# A nanobody against the RelE toxin

The starting design is a nanobody that rests its CDR2 and CDR3 loops against a largely helical face of RelE, a bacterial addiction module toxin. All structures and outcomes here are computed, and none has been checked by experiment.

Target sequence: MSRIVTFYKTIDGRCPIQYFLDSLPSKVTQKVTWILSLLEDLDVVPSSYFKKLVGTEEIWECRIQFGSNAYRIFCFFVDNSVIVLTHGFIKKSQKIPKYEIEKAEAYRRDFLERRKRHE

Starting nanobody: QVQLQESGGGLVQAGGSLRLTCALSERTSGAKSVGWFRQPPGKEREFVASLIPSWGITHYTDSVKGRFTISRDNAENTLYLQMNSLKTEDTAVYYCAASSTNIWDRPEDFDYWGQGTQVTVSS

The two are predicted to dock like this:
Amino acid sequence: MSRIVTFYKTIDGRCPIQYFLDSLPSKVTQKVTWILSLLEDLDVVPSSYFKKLVGTEEIWECRIQFGSNAYRIFCFFVDNSVIVLTHGFIKKSQKIPKYEIEKAEAYRRDFLERRKRHE
Amino acid sequence: QVQLQESGGGLVQAGGSLRLTCALSERTSGAKSVGWFRQPPGKEREFVASLIPSWGITHYTDSVKGRFTISRDNAENTLYLQMNSLKTEDTAVYYCAASSTNIWDRPEDFDYWGQGTQVTVSS
Repeated sequence: MSRIVTFYKTIDGRCPIQYFLDSLPSKVTQKVTWILSLLEDLDVVPSSYFKKLVGTEEIWECRIQFGSNAYRIFCFFVDNSVIVLTHGFIKKSQKIPKYEIEKAEAYRRDFLERRKRHE
Repeated sequence: QVQLQESGGGLVQAGGSLRLTCALSERTSGAKSVGWFRQPPGKEREFVASLIPSWGITHYTDSVKGRFTISRDNAENTLYLQMNSLKTEDTAVYYCAASSTNIWDRPEDFDYWGQGTQVTVSS
């Protein structure tokens, strides 16, 4: 079973993931890109790279470790086979800020509302 | 048979602009990653910019961010590199490349290469 990775875009066409990737050193973006390809290619992605976010119903996290830095990309599933990436950030503490979770949930609602209007 | 062919190189003054064009073949039009590399005089080939077409995601080496833009015209099967605010250190032979993988910044991960086009930036 293969999955399709796609990227949330705001109503004005901005892509938060592209902005995040633009802020990273090239070697980090290479590792991010590699992990995203695992989401499409592997039936079971190791939890070191991909895990459901505890405390949410719908949000998953891509987990990227590079050197001393931990990066996160939040995402959600559509129809069990499409993964929509919302945004990324640098994890600066052991606890994920509530703001980042709320942002992912807001982007998910926006994506689903716009998709429903075009059905 | 030629799978990638660059054009648009030339001589330009520092601060100027140049647009490189890469014609893709049927075989390279479906590549997972396409991009531009360059070889400065006396140096190894280095990554410049890439596009992952299925994701619409671009990547740039740090020294060209904000100055160079990669884009693709799917109808014409053509990859572009718009180079603005050119500097003398941008002088190199520029190569178009395509990969069957999503890996995008190492020359050894690319399967197809163009012959190169010379870009010379004078002070």

Numbering runs sequentially along each chain, with no antibody scheme. In the binder's CDR2, W55 lies against RelE's V5, F7, T33, L36, S37 and E40, hydrogen bonding to E40. I57 leans on the target's F7 and Q18, and T58 hydrogen bonds to Q18. From CDR3, N102 meets the target's S37, W104 covers S26, T29, Q30 and T33, and D105 bonds to Q30. The framework's K65 reaches the backbone of RelE's D22 and L24.

Each round makes substitutions in the reference, the best design so far, and is judged against it.

## CDR2 and the helix beside it

Round 1 pairs H59Y with D105H, and is predicted to leave binding about unchanged. The binder's H59 only grazes RelE, whereas tyrosine rests on the target's T29 and T33 and hydrogen bonds to T33. H105 engages Q30 just as the aspartate does. Elsewhere, the binder's N102 gains a bond to E40 and its W104 leaves S26. The shifts may cancel, and neither substitution is kept.

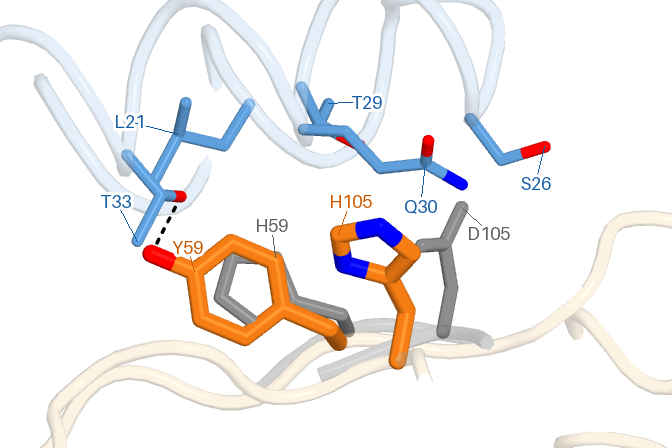
H59Y and D105H near RelE's T29, Q30 and T33, with old side chains gray, new ones orange and target residues blue. Throughout, dashed lines are the polar contacts of just the one model drawn; the text counts only contacts that most of the models share.

Round 2 tries G56Y, and the predicted call is much weaker binding. The glycine only brushes the target's Q18, and with tyrosine the complex cannot be placed reliably. A large ring may not fit, or the loop may need glycine's backbone freedom.

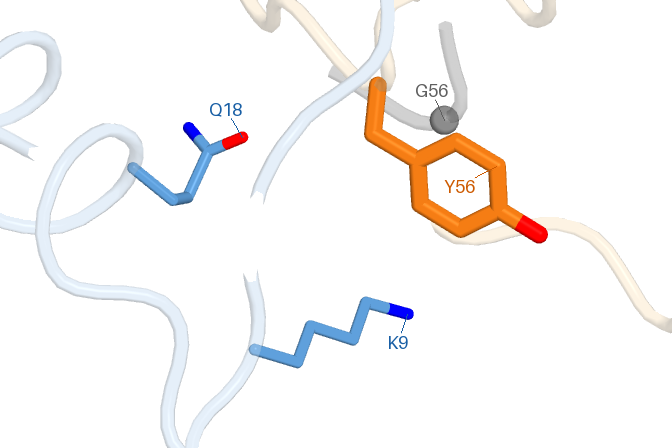
G56Y with the target's K9 and Q18.

Introducing W55M and G56H in round 3 sharply lowers predicted affinity. No dependable pose emerges. The pair removes both the broad ring lying over RelE's V5, F7 and L36 and the flexible glycine next to it, so the blame cannot be divided.

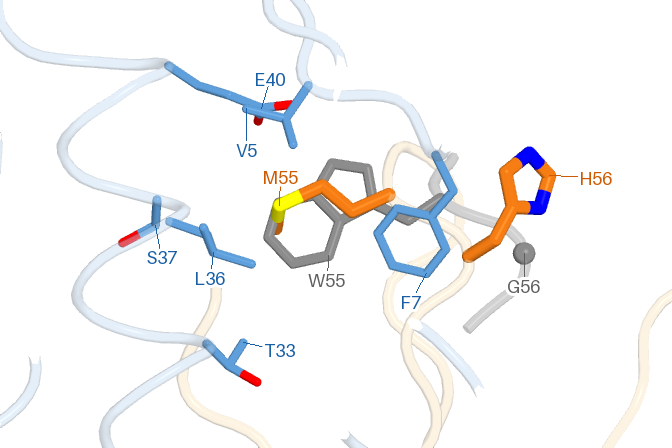
W55M and G56H with the target's V5, F7, L36 and E40.

## The contacts around Q30 and Q18

In round 4's I103T variant, the binder's modelled hold is about the same. The CDR3 isoleucine skims the target's Q30 and W34, while threonine's hydroxyl bonds to Q30. The binder's D105 gains a bond to S26, but its W55 and W104 lose touch with S37 and S26 respectively. This looks like an even trade, and the reference stands.

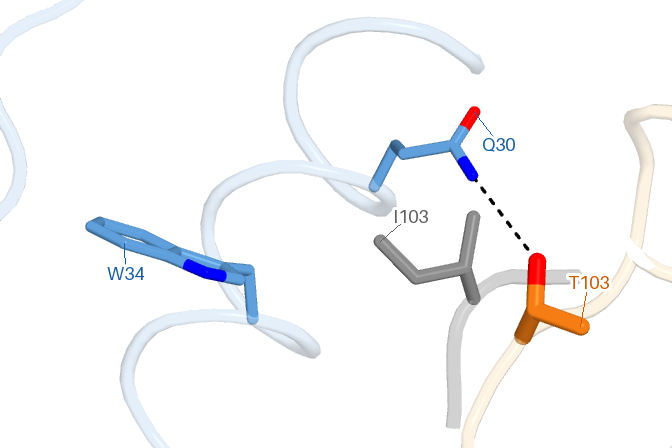
I103T with the target's Q30 and W34.

After T58K in round 5, the predicted interface is far less stable. Threonine bonds to RelE's Q18 through both backbone and side chain, and the lysine variant has no trustworthy pose. A long, flexible, charged side chain may be poorly suited to holding that glutamine.

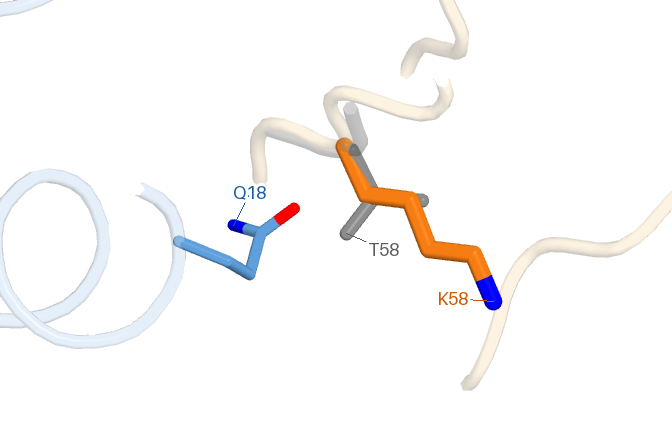
T58K, overlaid on the earlier design's pose, with the target's Q18.

## The hydrophobic patch at F7

Against the reference, round 6's I57V is predicted to make a much poorer binder. Isoleucine sits against the target's F7 and Q18, and with valine the placement becomes uncertain. Valine is just one carbon smaller, which suggests that reach matters here.

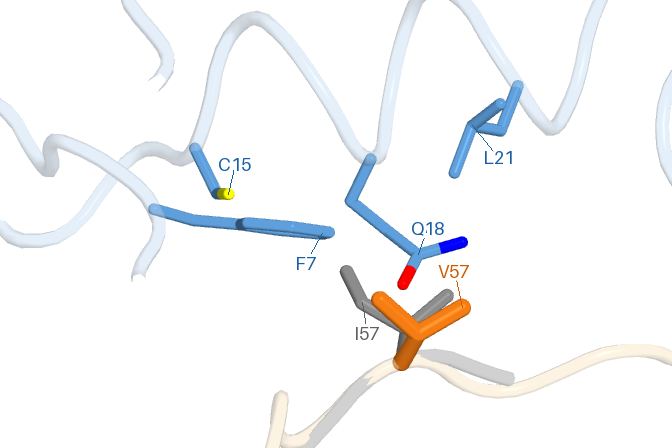
I57V with the target's F7, C15, Q18 and L21.

Round 7 looks at W55F, and the prediction is a steep loss of binding. No convincing pose remains. Phenylalanine is still aromatic, but it offers less surface to RelE's V5, F7 and L36 and has no ring NH to donate to E40.

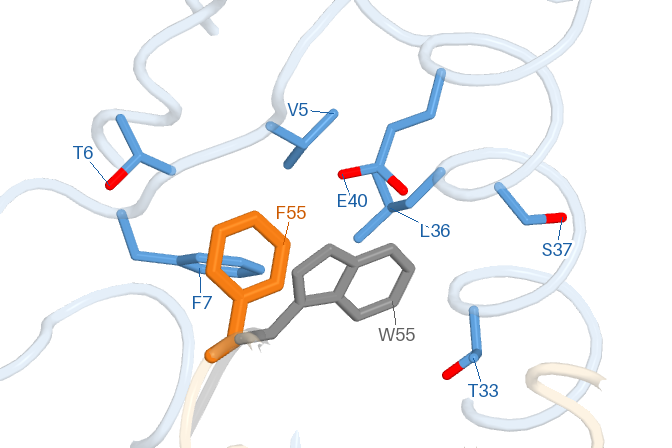
W55F, overlaid on the earlier design's pose, with the target's V5, F7, L36 and E40.

Introducing W55V in round 8 greatly reduces expected affinity. Again the binder has no reliable placement. A short, branched side chain probably cannot span the distance from the target's F7 to E40 as tryptophan does. The starting design is still the reference.

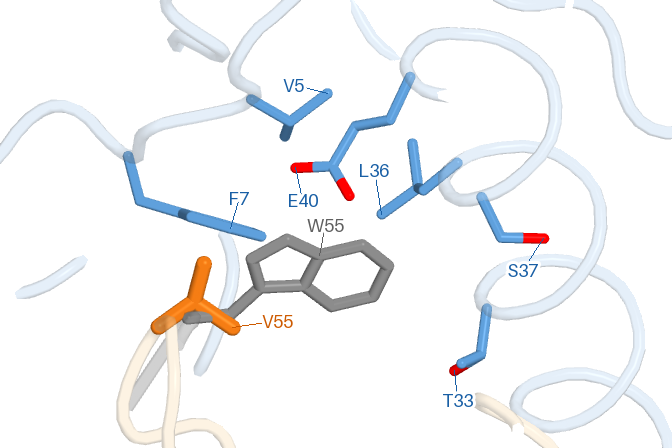
W55V, overlaid on the earlier design's pose, with the target's F7, L36 and E40.

## CDR3 and the helix carrying E40

In round 9's N102R variant, the predicted hold on RelE is stronger. Asparagine rests against the target's S37, whereas arginine lies along T33 and forms a salt bridge with E40. A longer polar side chain plausibly meets that carboxylate more easily. This variant becomes the reference.

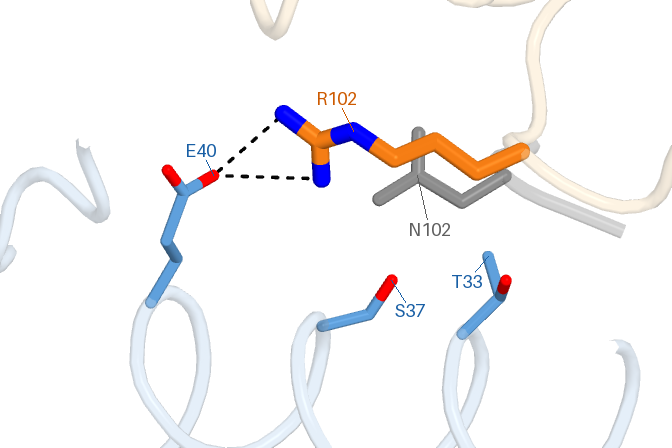
N102R with the target's T33, S37 and E40.

After F110V in round 10, the modelled interface is far more stable. Neither side chain at this CDR3 position keeps steady contact with RelE. Elsewhere, the binder's D62 and K65 bond to the target backbone at S26 and L24, and its I103 settles on W34, while its I57 and W104 give up L21 and Q30. The smaller residue may let the loop reseat, though the contacts do not establish a cause. F110V joins N102R in the reference.

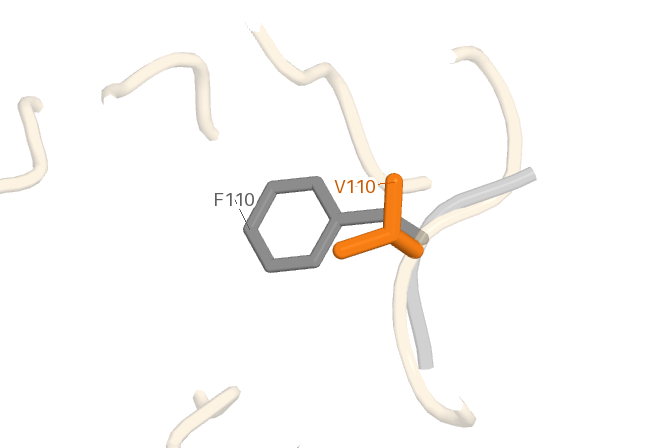
F110V, with no target residue close enough to be drawn.

## Back along the CDR2 loop

Against this reference, round 11's G56L is predicted to give a poorer binder. Glycine grazes the target's Q18, and leucine does little more than graze K9 as well. As with tyrosine, the added bulk may disturb the loop while gaining no useful packing.

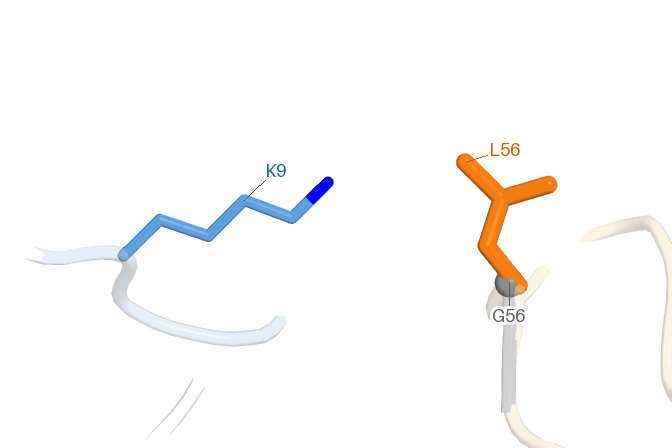
G56L with the target's K9.

Round 12 combines W55Y and D105E, and the predicted call is a large drop in binding. In the reference, W55 covers RelE's hydrophobic patch and bonds to E40, while D105 touches Q30. The variant yields no credible pose. Earlier results make the lost tryptophan the likelier cause, but this pair cannot show that.

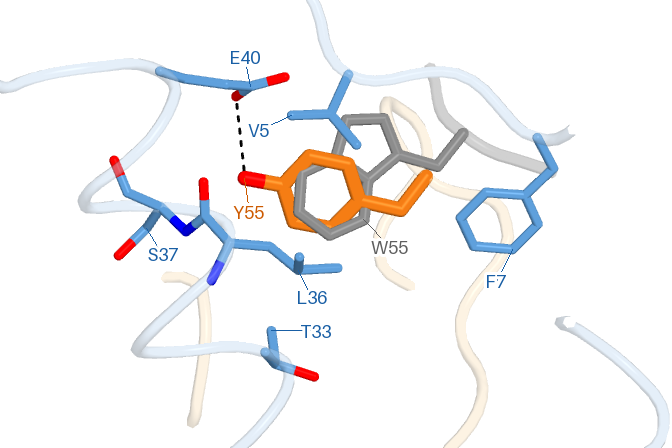
W55Y with the target's V5, F7, L36 and E40.

Introducing I52F in round 13 leaves predicted affinity about where it is. Isoleucine scarcely reaches the target's T33, while phenylalanine presses against it, as the binder's W55 now does too. The binder's H59 trades its bond to T33 for one to S26 and contact with T29. The extra packing brings no evident benefit, and I52 stays.

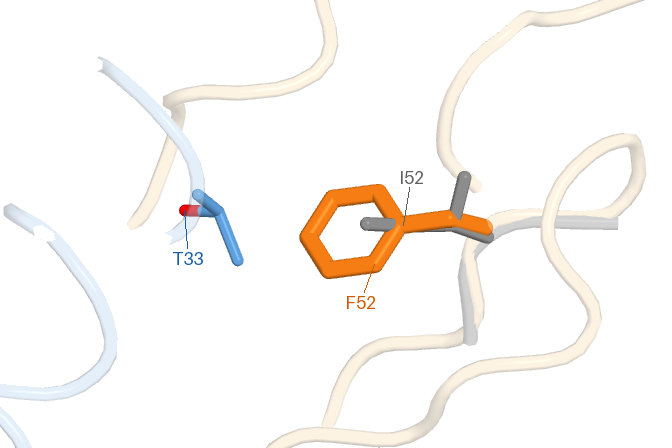
I52F with the target's T33.

Round 14 repeats I57V on the current reference, and the modelled hold is weaker. This time a pose survives, in which valine keeps the target's F7 but loses Q18. That supports the idea that isoleucine's extra carbon lets it bridge the two.

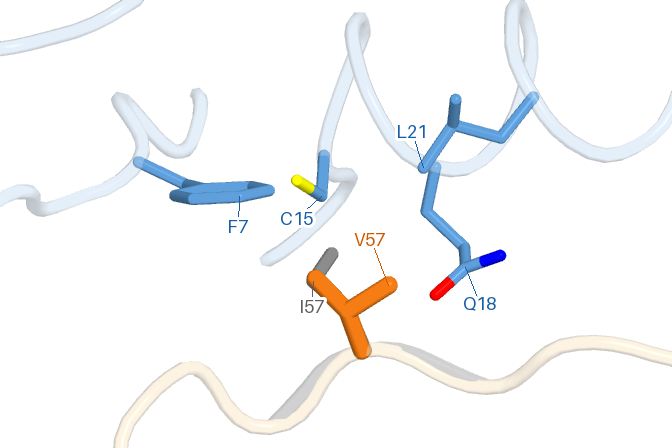
I57V with the target's F7, C15, Q18 and L21.

## The polar contacts of both loops

After T58H and I103T in round 15, the predicted interface is more stable. H58 retains threonine's bonds to RelE's Q18, lays its ring against that residue and adds a hydrogen bond to D22. T103 keeps isoleucine's contact with the target's T33 and W34 but drops Q30. I103T alone made little difference in an earlier design, which hints at the histidine without isolating it. Both are carried forward.

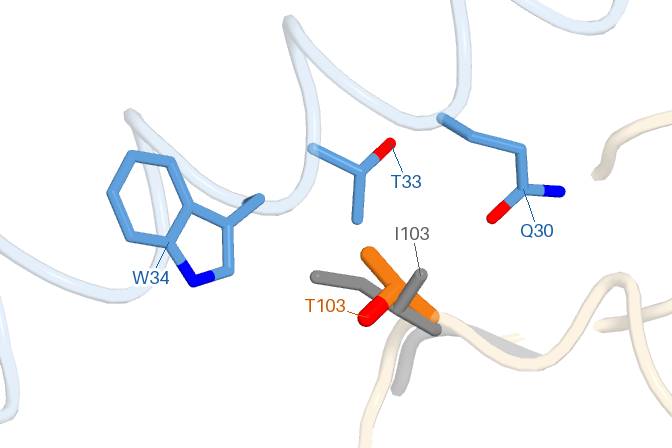
I103T with the target's Q30, T33 and W34.

Against the new reference, round 16's R102Q is predicted to leave binding essentially unchanged. Arginine bonds to the target's S37 and forms a salt bridge with E40, whereas glutamine simply hydrogen bonds to E40. Contacts around RelE's T33 reshuffle, and the binder's H58 loses its bond to D22. Reaching E40 with a donor seems to matter more than charge. R102 stays.

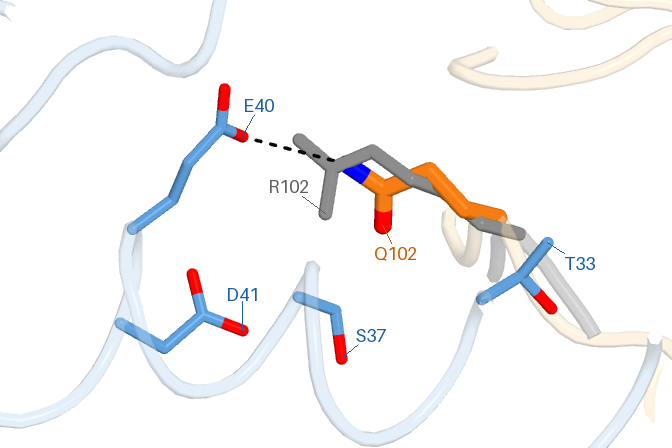
R102Q with the target's T33, S37, E40 and D41.

Round 17 tries W55L, and the prediction is much weaker binding. The complex has no dependable pose. Leucine is hydrophobic, but it lacks tryptophan's broad face for the target's V5, F7 and L36 and cannot bond to E40.

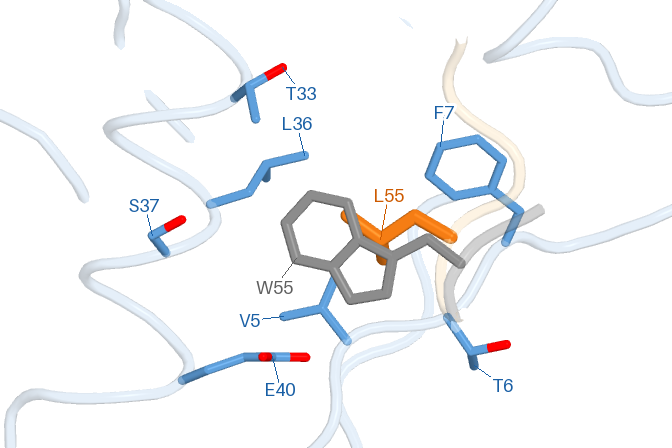
W55L with the target's V5, F7, L36 and E40.

## What RelE wants from a binder

The best design comes from round 15 and carries T58H, N102R, I103T and F110V. Its interface is modelled with confidence, and it is predicted to bind far better than the start.

Final nanobody: QVQLQESGGGLVQAGGSLRLTCALSERTSGAKSVGWFRQPPGKEREFVASLIPSWGIHHYTDSVKGRFTISRDNAENTLYLQMNSLKTEDTAVYYCAASSTRTWDRPEDVDYWGQGTQVTVSS

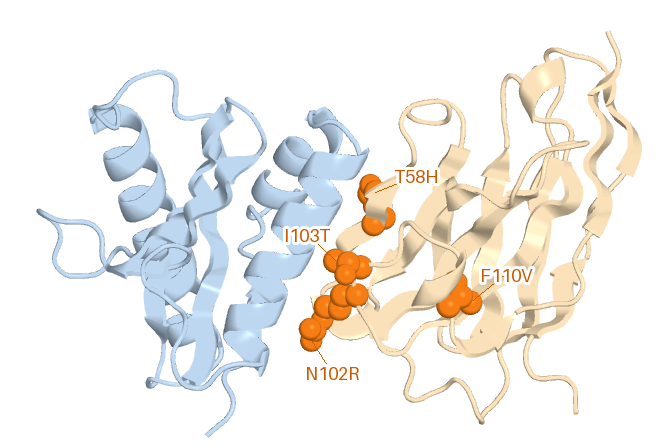
The final complex, with RelE pale blue, the binder pale orange and side chains that differ from the start as orange spheres.

The predictions favor a CDR2 built around W55, covering RelE's V5, F7 and L36 while bonding to E40. Next to it they favor glycine at 56 and isoleucine at 57, spanning the target's F7 and Q18. Binder position 58 appears to need a compact hydrogen bonding residue facing Q18, with histidine also able to reach D22.

In CDR3, they favor a long donor at 102 for the target's E40, either arginine or glutamine, and valine over phenylalanine at 110, away from the contact surface. Binder position 103 accepts isoleucine or threonine against RelE's W34. The binder's H59, D62, K65 and D105 complete the interface at the target's T33, S26, L24 and Q30 respectively.

The predictions argue against replacing the binder's W55, adding bulk at 56, shortening I57 or putting lysine at 58.